# A minibinder for a moss S-protein homolog

The surface covered by this binder combines exposed aromatic rings on loops, a small helical segment, and strands bearing both charged and hydrophobic side chains. It belongs to an S-protein homolog from the moss Ceratodon purpureus.

Target sequence: MATPFRSWALLMLAVAMVIPQDVVAPQPKMSVRLLNHLPGKLTVHCKASVDKVDLGEQFVEAGKDYYFSFYVNNWGTSVYWCKFKFGSMWNSFDVWTGPGFSGPCQHCFWAVEMDGFYRAEEGREPTSFQKPWLH

Starting binder, 65 residues with three helices: QSLYARYRRLARRVDDDDNNDNDNDEQAEELAVLLYEVYLARGGTGPPQTPAERAAQEAYLRRQQ

Here is the predicted structure of the unmutated complex.
């Protein structure tokens, strides 16, 4: 008469009495990755004006990337824009736009090249030319 | 003209010259109204969650009067 207290039915009842269903799944994060394919240091400064975010000036070494992630505002109107500088070349444009503005990617992957800026959804090669350099 | 094109026009004026004139109140209100229009176009009905969202809703509703 060995073990009346080790009933699996009691374990099953205890597990059934604790229902962890009040946890709401978190909203998915979105992201931007900027890969520096230039032969030198890229200066990048990104902001989201609607959301009052300033990510500060970043220096991305040749062959490295800069990555940030964020939640979209409740209305889907988040927009991240960046200023880029490399020597005398520069440009400034939106790198991520929310679903309220029909943004093209959720995890936007940019490659910064000598001839301009290319984009894809993360996980694909960024072969779509988007913007030139300005001088 | 698309909602994005309107956004970019309005936001460029605000983003580029951060210090600011008092005439920015009308431009800021136009931007706020646009943001609420975007929300409605996506089928939105929930309450505002931030002060900026509340201000946008209020600006839109004032225009309806």
């Amino acid at each position: 008469m060995a073990t009346p207290f080790r009933s699996w039915a009691l374990l099953m009842l205890a597990v059934a009495m604790v229902i962890p269903q009040d946890v709401v799944a978190p909203q998915p994060k979105m992201s931007v990755r900027l890969l520096n394919h230039l032969p030198g240091k890229l200066t990048v400064h990104c902001k989201a004006s609607v959301d009052k975010v300033d990510l500060g000036e970043q220096f991305v070494e040749a062959g490295k990337d800069y990555y940030f992630s964020f939640y979209v505002n409740n209305w889907g109107t988040s927009v991240y824009w960046c200023k880029f500088k490399f020597g005398s070349m520069w440009n400034s444009f939106d790198v991520w736009t929310g679903p309220g503005f029909s943004g093209p990617c959720q995890h936007c992957f940019w490659a910064v090249e000598m001839d301009g800026f290319y984009r894809a959804e993360e996980g694909r090669e960024p072969t779509s030319f988007q913007k030139p350099w300005l001088h | 003209q698309s909602l994005y094109a309107r956004y970019r026009r309005l936001a460029r004026r605000v983003d580029d010259d951060d210090n600011n004139d008092n005439d920015n109140d009308e431009q800021a209100e136009e931007l706020a109204v646009l943001l609420y229009e975007v929300y409605l176009a996506r089928g939105g009905t929930g309450p505002p969650q931030t002060p900026a969202e509340r201000a946008a809703q209020e600006a839109y509703l004032r225009r309806q009067q």

All structures and binding outcomes here are computed, not measured. Each mutant is made from the best design so far and compared with it, and every substitution is in the binder.

## Y4F and Y7L

Are Y4F and Y7L likely to strengthen binding? No, they probably weaken it greatly. In the binder's first helix, Tyr4 hydrogen-bonds to the target's Asp94 and rests against Thr97 and Phe101, while Tyr7 covers the target's Val50, Val79 and Phe101. Phenylalanine lacks the hydroxyl and leucine the ring, but the mutant cannot be placed reliably, so neither loss can be singled out.

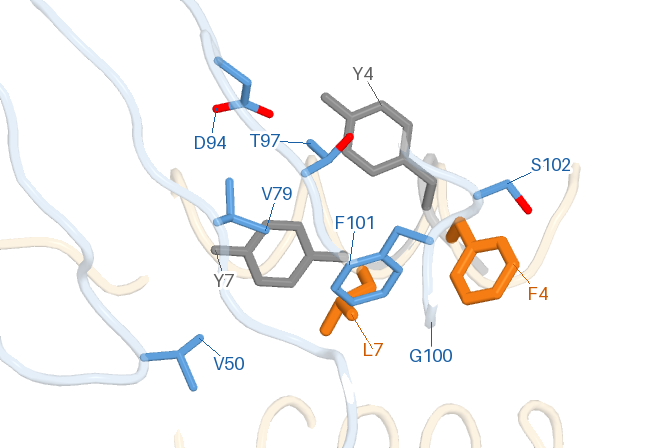
Y4F and Y7L overlaid on the earlier pose near target Asp94 and Phe101, with old side chains gray, new ones orange and target residues blue. Throughout, dashed lines are the polar contacts of just the one model drawn; the text counts only contacts that most of the models share.

## Y4L, R42N and A56L

Do Y4L, R42N and A56L predict a stronger binder, a weaker one or no change? A weaker binder. Besides losing the Tyr4 ring, the binder loses Arg42, which reaches from helix 2 to hydrogen-bond with the target's Trp75 backbone and lie against Pro99 and Gly100. Asparagine may be too short for this, and leucine may crowd Trp75 where helix 3's Ala56 fits. The new contacts are uncertain.

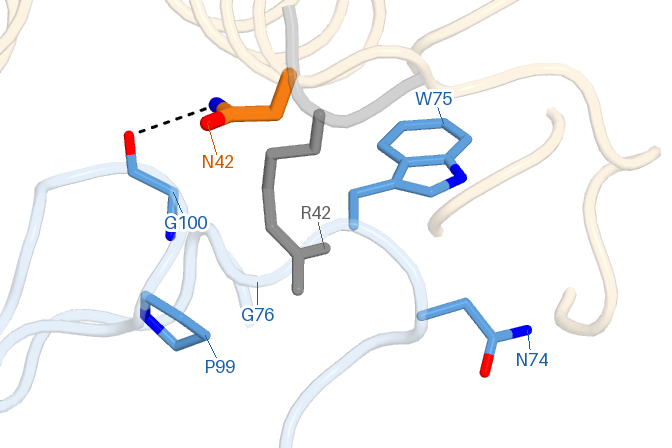
R42N beside target Trp75, Pro99 and Gly100.

## R8Y and Y39V

Are R8Y and Y39V predicted to be beneficial, detrimental or neutral? Strongly detrimental. The binder's Arg8, in helix 1, forms a salt bridge with the target's Asp94, and its Tyr39, in helix 2, leans on the target's Trp75. No trustworthy pose emerges, but tyrosine cannot supply the positive charge and valine has little reach.

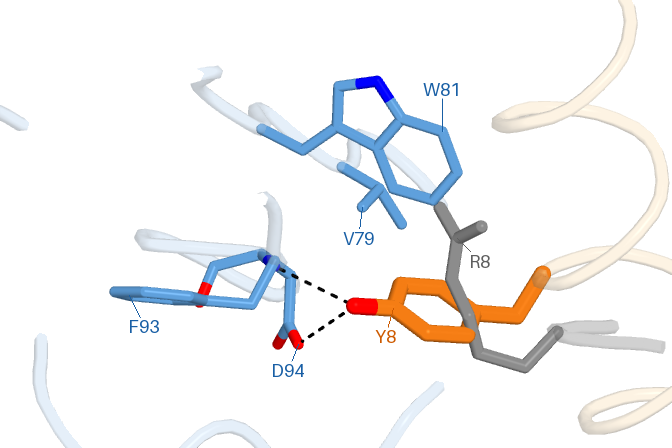
R8Y near target Trp81 and Asp94.

## V38N and A56S

Do V38N and A56S help or hurt predicted binding? They hurt. The binder's Val38, in helix 2, nestles against the target's Thr77, Gly100 and Phe101, and its Ala56 touches the target's Trp75. Polar groups may be costly to bury in these largely nonpolar spots, although the model is too uncertain to show it.

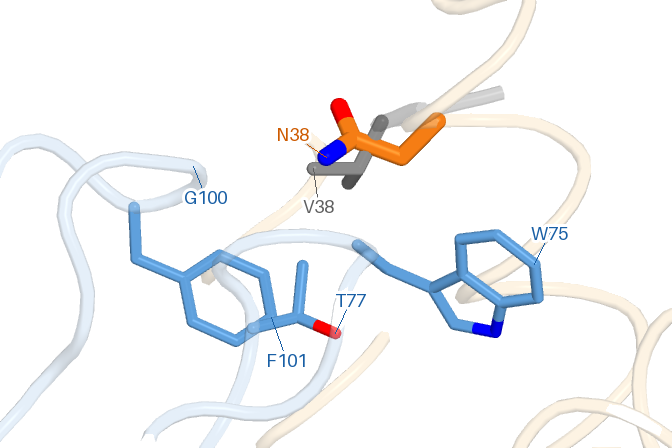
V38N near target Thr77, Gly100 and Phe101.

## Y7M, V38W and R42V

Should Y7M, V38W and R42V tighten binding? No, they probably loosen it. The binder's Tyr7 and Val38 share the target's Phe101, and these substitutions swap a flat ring for a flexible chain and a compact group for a bulky one. Valine also cannot make the hydrogen bond from binder Arg42 to target Trp75. Where the mutant sits is unresolved.

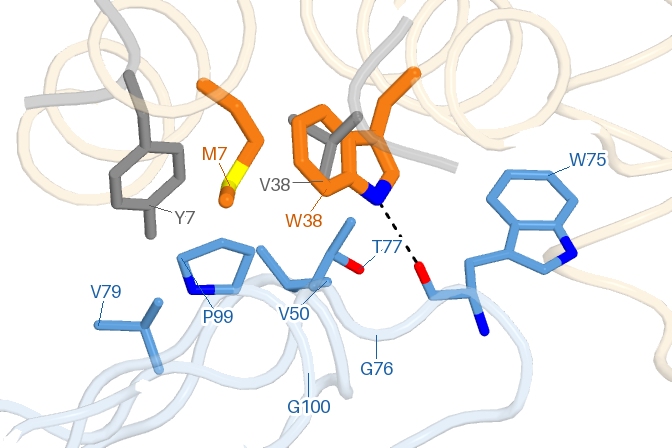
V38W and Y7M near target Val50, Thr77 and Val79.

## Y4M and R42K

Is a binder with Y4M and R42K expected to be stronger, weaker or unchanged? Much weaker. Methionine cannot copy the hydrogen bond from binder Tyr4 to target Asp94. Lysine keeps the charge of binder Arg42 but lacks its flat guanidinium group. The pose is unreliable, though preserving that charge evidently does not rescue this pair.

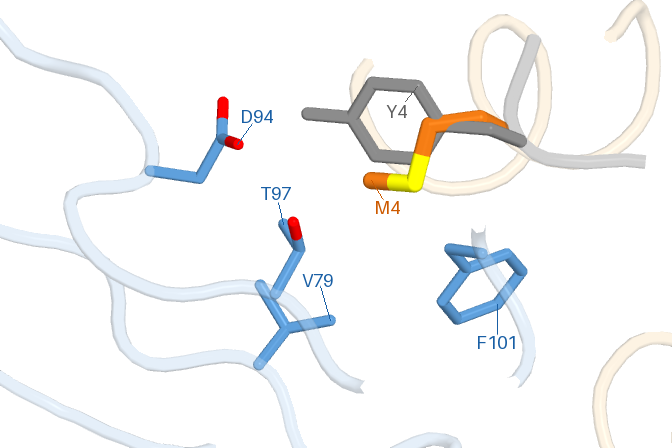
Y4M near target Asp94, Thr97 and Phe101.

## Y39F and R42G

Which label fits the predicted effect of Y39F and R42G: beneficial, detrimental or neutral? Detrimental. Phenylalanine retains a ring for the target's Trp75, whereas glycine removes the side chain facing the target's Pro99 and Gly100 and may loosen helix 2. Glycine is the more drastic change, but with no dependable pose its role remains a guess.

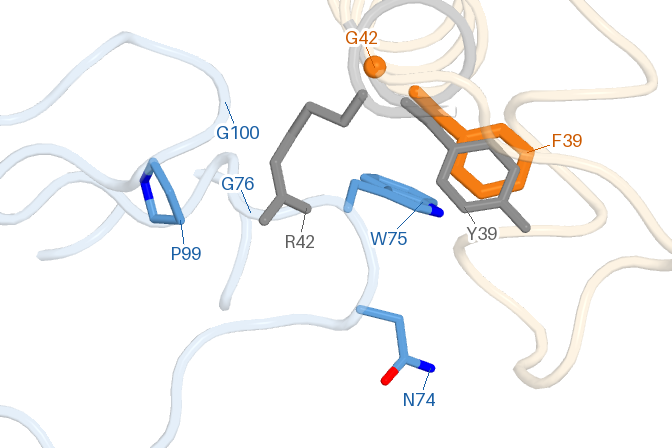
R42G and Y39F near target Trp75, Pro99 and Gly100.

## D15N and E53Q

Are D15N and E53Q expected to hurt or help binding? They help, and this mutant becomes the best design so far. In helix 3, the binder's Gln53 keeps the glutamate's contact with the target's Trp75 and adds a hydrogen bond to Asn74, plausibly because an amide can donate as well as accept. In helix 1, binder Asp15 hydrogen-bonds to target Ser49 and touches Trp81, while its replacement only grazes Ser49. The binder's Tyr7 and Gln49 gain hydrogen bonds to the target's Ser49 and Asn74, respectively. Neither substitution is tested alone.

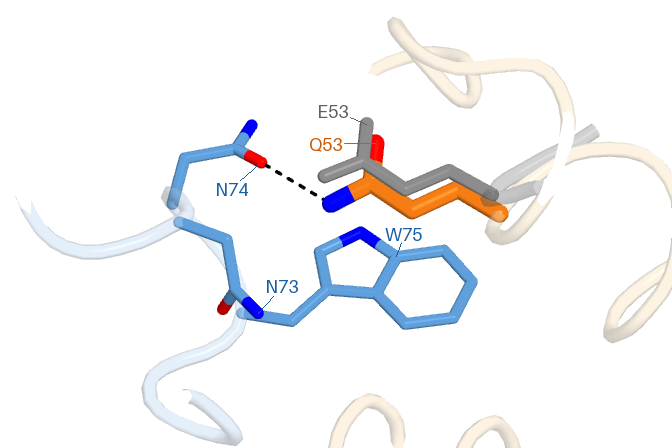
E53Q beside target Asn73, Asn74 and Trp75.

## R8Q, Y36D and R42H

Are R8Q, Y36D and R42H likely to improve binding? No, they probably weaken it severely. Glutamine cannot form the salt bridge to the target's Asp94, and histidine has less reach than the binder's Arg42. Aspartate puts a charge where binder Tyr36, in helix 2, lies against target Trp75. Any of these could contribute, and the complex is poorly defined.

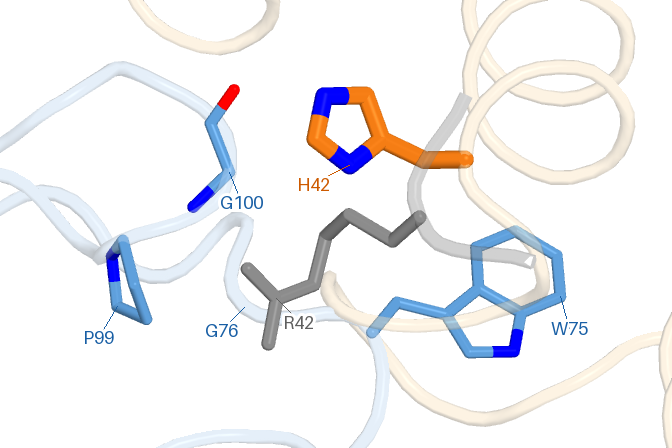
R42H overlaid on the earlier pose near target Trp75, Pro99 and Gly100.

## Y4F and Y39K

Where does the prediction put Y4F and Y39K: stronger, weaker or no change? Far weaker. The binder gives up the hydroxyl that bonds to the target's Asp94 and a ring that meets the target's Trp75. Lysine can lie along a tryptophan too, but no credible arrangement appears in this mutant, so the cause stays open.

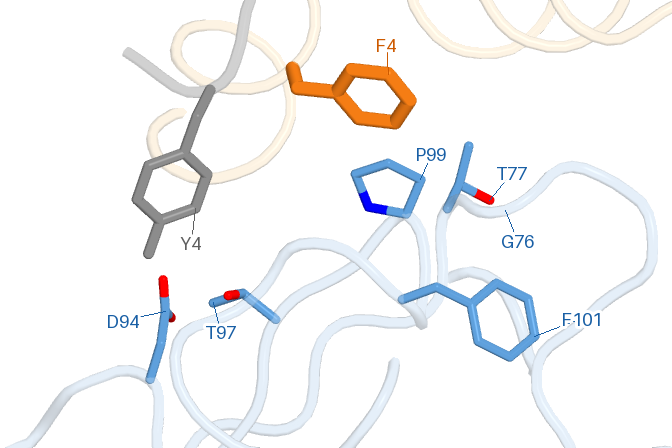
Y4F near target Asp94, Thr97 and Phe101.

## N15Y and L61Q

Do N15Y and L61Q look beneficial, detrimental or neutral in the model? Beneficial, and both are carried forward. The binder's Tyr15 settles against the target's Ser49, which asparagine only brushed, so the larger surface may help. Binder position 61, in helix 3, has no lasting target contact with either side chain. The hydrogen bond to the target's Asn74 from binder Gln49 is lost, while one from the backbone of binder Pro47 appears.

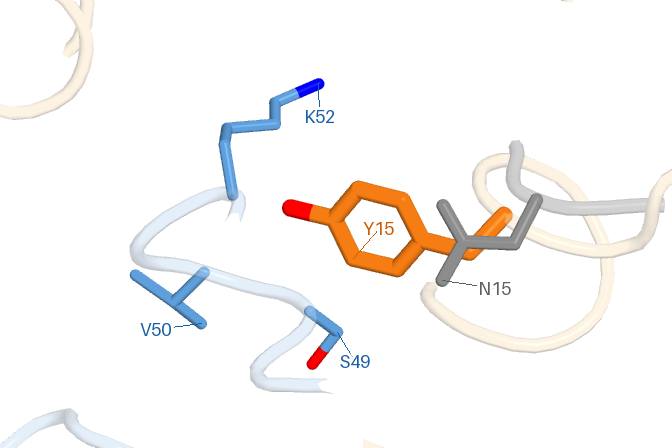
N15Y beside target Ser49, Val50 and Lys52.

## Y15N, V38L and Y39I

Would Y15N, V38L and Y39I help or hurt binding? They are predicted to hurt badly, and the binder's placement becomes doubtful. Asparagine withdraws the ring from the target's Ser49, but an earlier design tolerated it. That casts suspicion on helix 2, where leucine adds bulk near the target's Phe101 and isoleucine replaces a ring beside its Trp75.

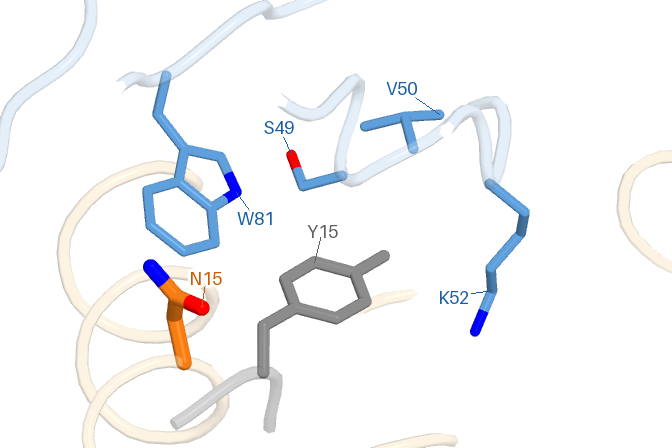
Y15N overlaid on the earlier pose near target Ser49, Lys52 and Trp81.

## L34V and Q53E

Are L34V and Q53E likely to strengthen binding? No, they are probably neutral, and neither is adopted from this mutant. Binder position 34, in helix 2, makes no consistent contact before or after. The binder's Glu53 still touches the target's Trp75 but loses the hydrogen bond to Asn74, suggesting that this bond is dispensable. The binder also shifts, its Tyr4 leaving the target's Asp94, Thr97 and Phe101 for Gly98 and Pro99, which may compensate.

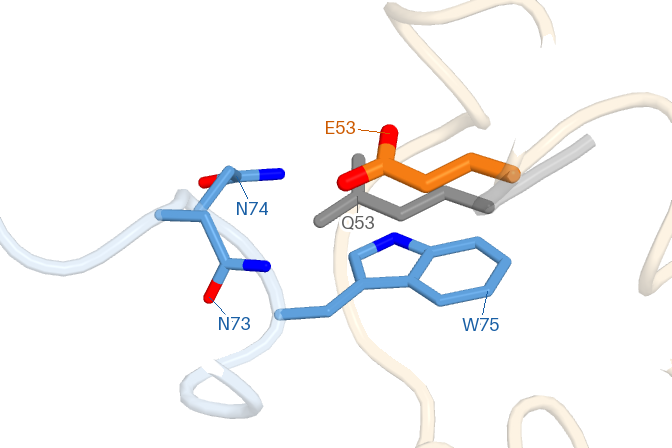
Q53E beside target Asn73, Asn74 and Trp75.

## L3F and Q49L

Do L3F and Q49L point to stronger, weaker or unchanged binding? Much weaker, by prediction. The binder's Leu3, early in helix 1, only skims the target's Gly100 and Phe101, and its loop residue Gln49 lies against the target's Asn74. A ring might crowd the former site, and leucine offers the latter no polar partner, but there is no firm pose to check.

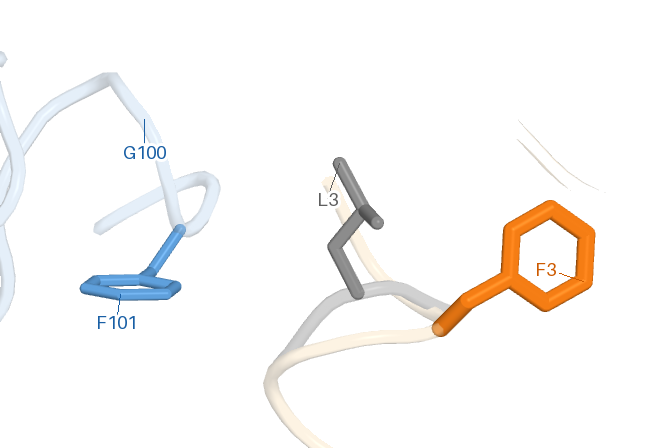
L3F beside target Gly100 and Phe101.

## Y4R and Y39F

Is the expected effect of Y4R and Y39F beneficial, detrimental or neutral? Highly detrimental. Arginine could in principle pair with the target's Asp94, but it removes a ring from beside the target's Phe101. Phenylalanine drops only a hydroxyl near the target's Trp75. The prediction is too vague to apportion the loss.

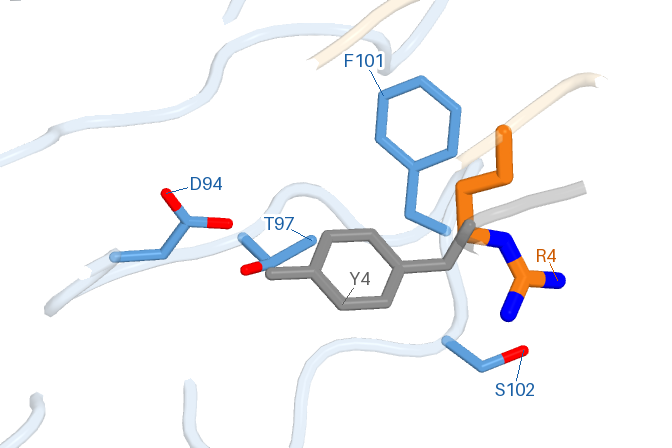
Y4R near target Asp94, Thr97 and Phe101.

## R8N and Q53R

Do R8N and Q53R hurt or help the modelled binding? They hurt greatly. Asparagine forfeits the salt bridge to the target's Asp94, and arginine brings length and charge where binder Gln53 meets target Asn74 and Trp75. The pose is unclear, but every mutant lacking binder Arg8 fares very poorly, hinting that its charge matters.

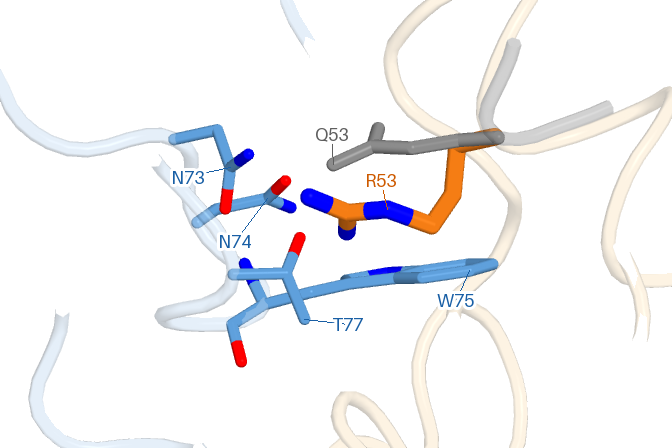
Q53R overlaid on the earlier pose near target Asn74 and Trp75.

## Y4F, Y39K and R42L

Are Y4F, Y39K and R42L likely to strengthen binding? Yes, likely, and all three are kept. The binder moves, leaving its Phe4 without a stable contact, while its Lys39 lies against the target's Trp75 as tyrosine did. Binder Leu42 gives up arginine's hydrogen bond to Trp75 and rests on target Thr77. Binder Tyr7 leaves the target's Ser49 and Val79 and hydrogen-bonds to the Thr77 backbone, and binder Arg12 reaches target Trp81.

Y4F and Y39K did very poorly as a pair, so leucine's nonpolar surface may favor a pose that accommodates them. This mutant also carries N15Y and L61Q, however, so R42L cannot take sole credit.

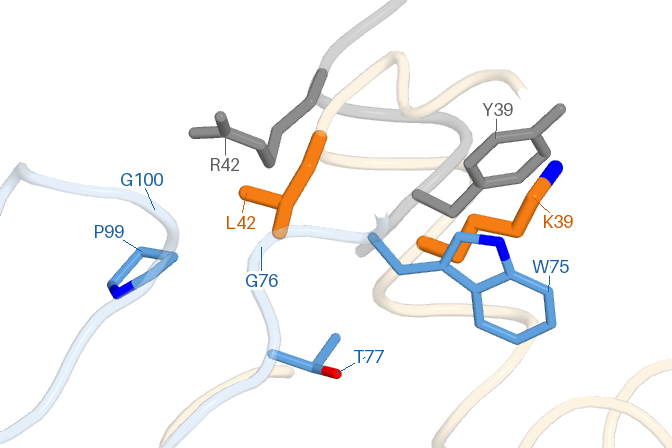
R42L and Y39K near target Trp75, Thr77 and Gly100.

## R13D and L34V

Is a binder with R13D and L34V predicted to be stronger, weaker or unchanged? Stronger, making it the best design so far. Neither position, in helices 1 and 2, holds a steady contact with the target before or after. Elsewhere, binder Arg8 and Ala52 gain packing against target Asp94 and Val50, respectively, while binder Val38 leaves target Thr77. These contacts do not reveal how the substitutions act.

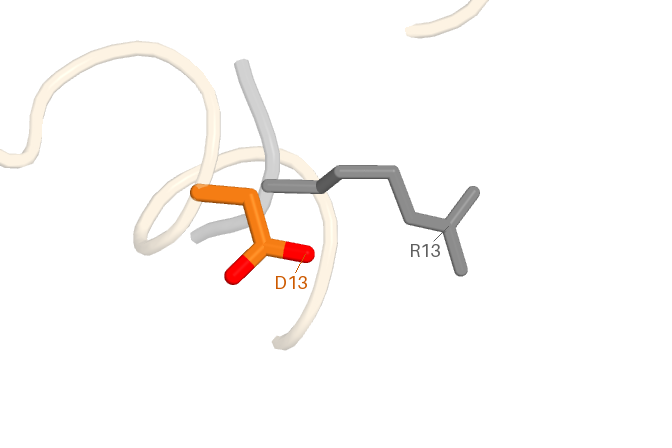
R13D, with no target residue close enough to draw.

## P48N and T50F

Are P48N and T50F computed to be beneficial, detrimental or neutral? Markedly detrimental. In the loop before helix 3, the binder's Pro48 presses on the target's Trp75, which asparagine hardly reaches, and the backbone hydrogen bond from binder Gly46 to Trp75 disappears. Binder Thr50 just brushes target Val50, whereas phenylalanine contacts the target's Asp51 and Asn73. A ring against those polar residues may be poor compensation for losing the rigid proline.

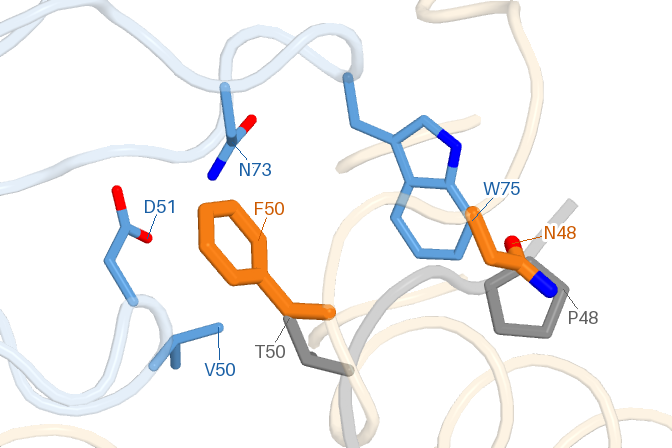
T50F and P48N near target Val50, Asp51, Asn73 and Trp75.

## What the target wants

The best design overall is the mutant that adds R13D and L34V. It differs from the start by Y4F, R13D, D15Y, L34V, Y39K, R42L, E53Q and L61Q, and is predicted to bind far better, with a confidently modelled interface.

Final sequence: QSLFARYRRLARDVYDDDNNDNDNDEQAEELAVVLYEVKLALGGTGPPQTPAQRAAQEAYQRRQQ

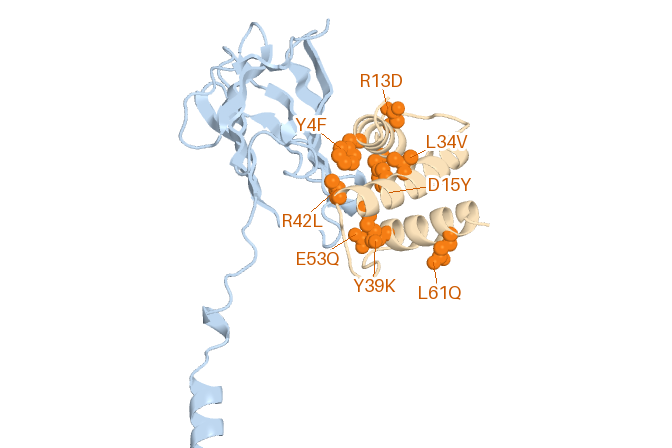
The final complex, with the target pale blue, the binder pale orange and side chains that differ from the start as orange spheres.

The predictions favor enclosing the target's Trp75 with a ring at binder position 36, a long side chain at 39, proline at 48 and alanine at 56. Beside it, the binder's Gln49, Gln53 and Pro47 backbone offer hydrogen bonds to the target's Asn74. The target's patch of Val50, Thr77 and Phe101 suits aromatic and aliphatic groups, supplied by the binder's Phe4, Tyr7, Leu35, Val38 and Leu42, while binder Tyr15 covers target Ser49 and Lys52.

They also favor complementary charges: binder Arg8 and Arg12 for target Asp94, binder Asp16 and Asp18 for target Lys83, and binder Asp17 for target Lys47, although Asp17 also sits near the target's like-charged Asp54.

The changes to avoid, on these predictions, are removing the binder's Arg8 charge or Tyr7 ring, making position 38 polar or bulkier, and disturbing the loop against the target's Trp75. Each warning comes from substitutions made in combination, and binder positions 4, 39 and 42 in particular are best judged together.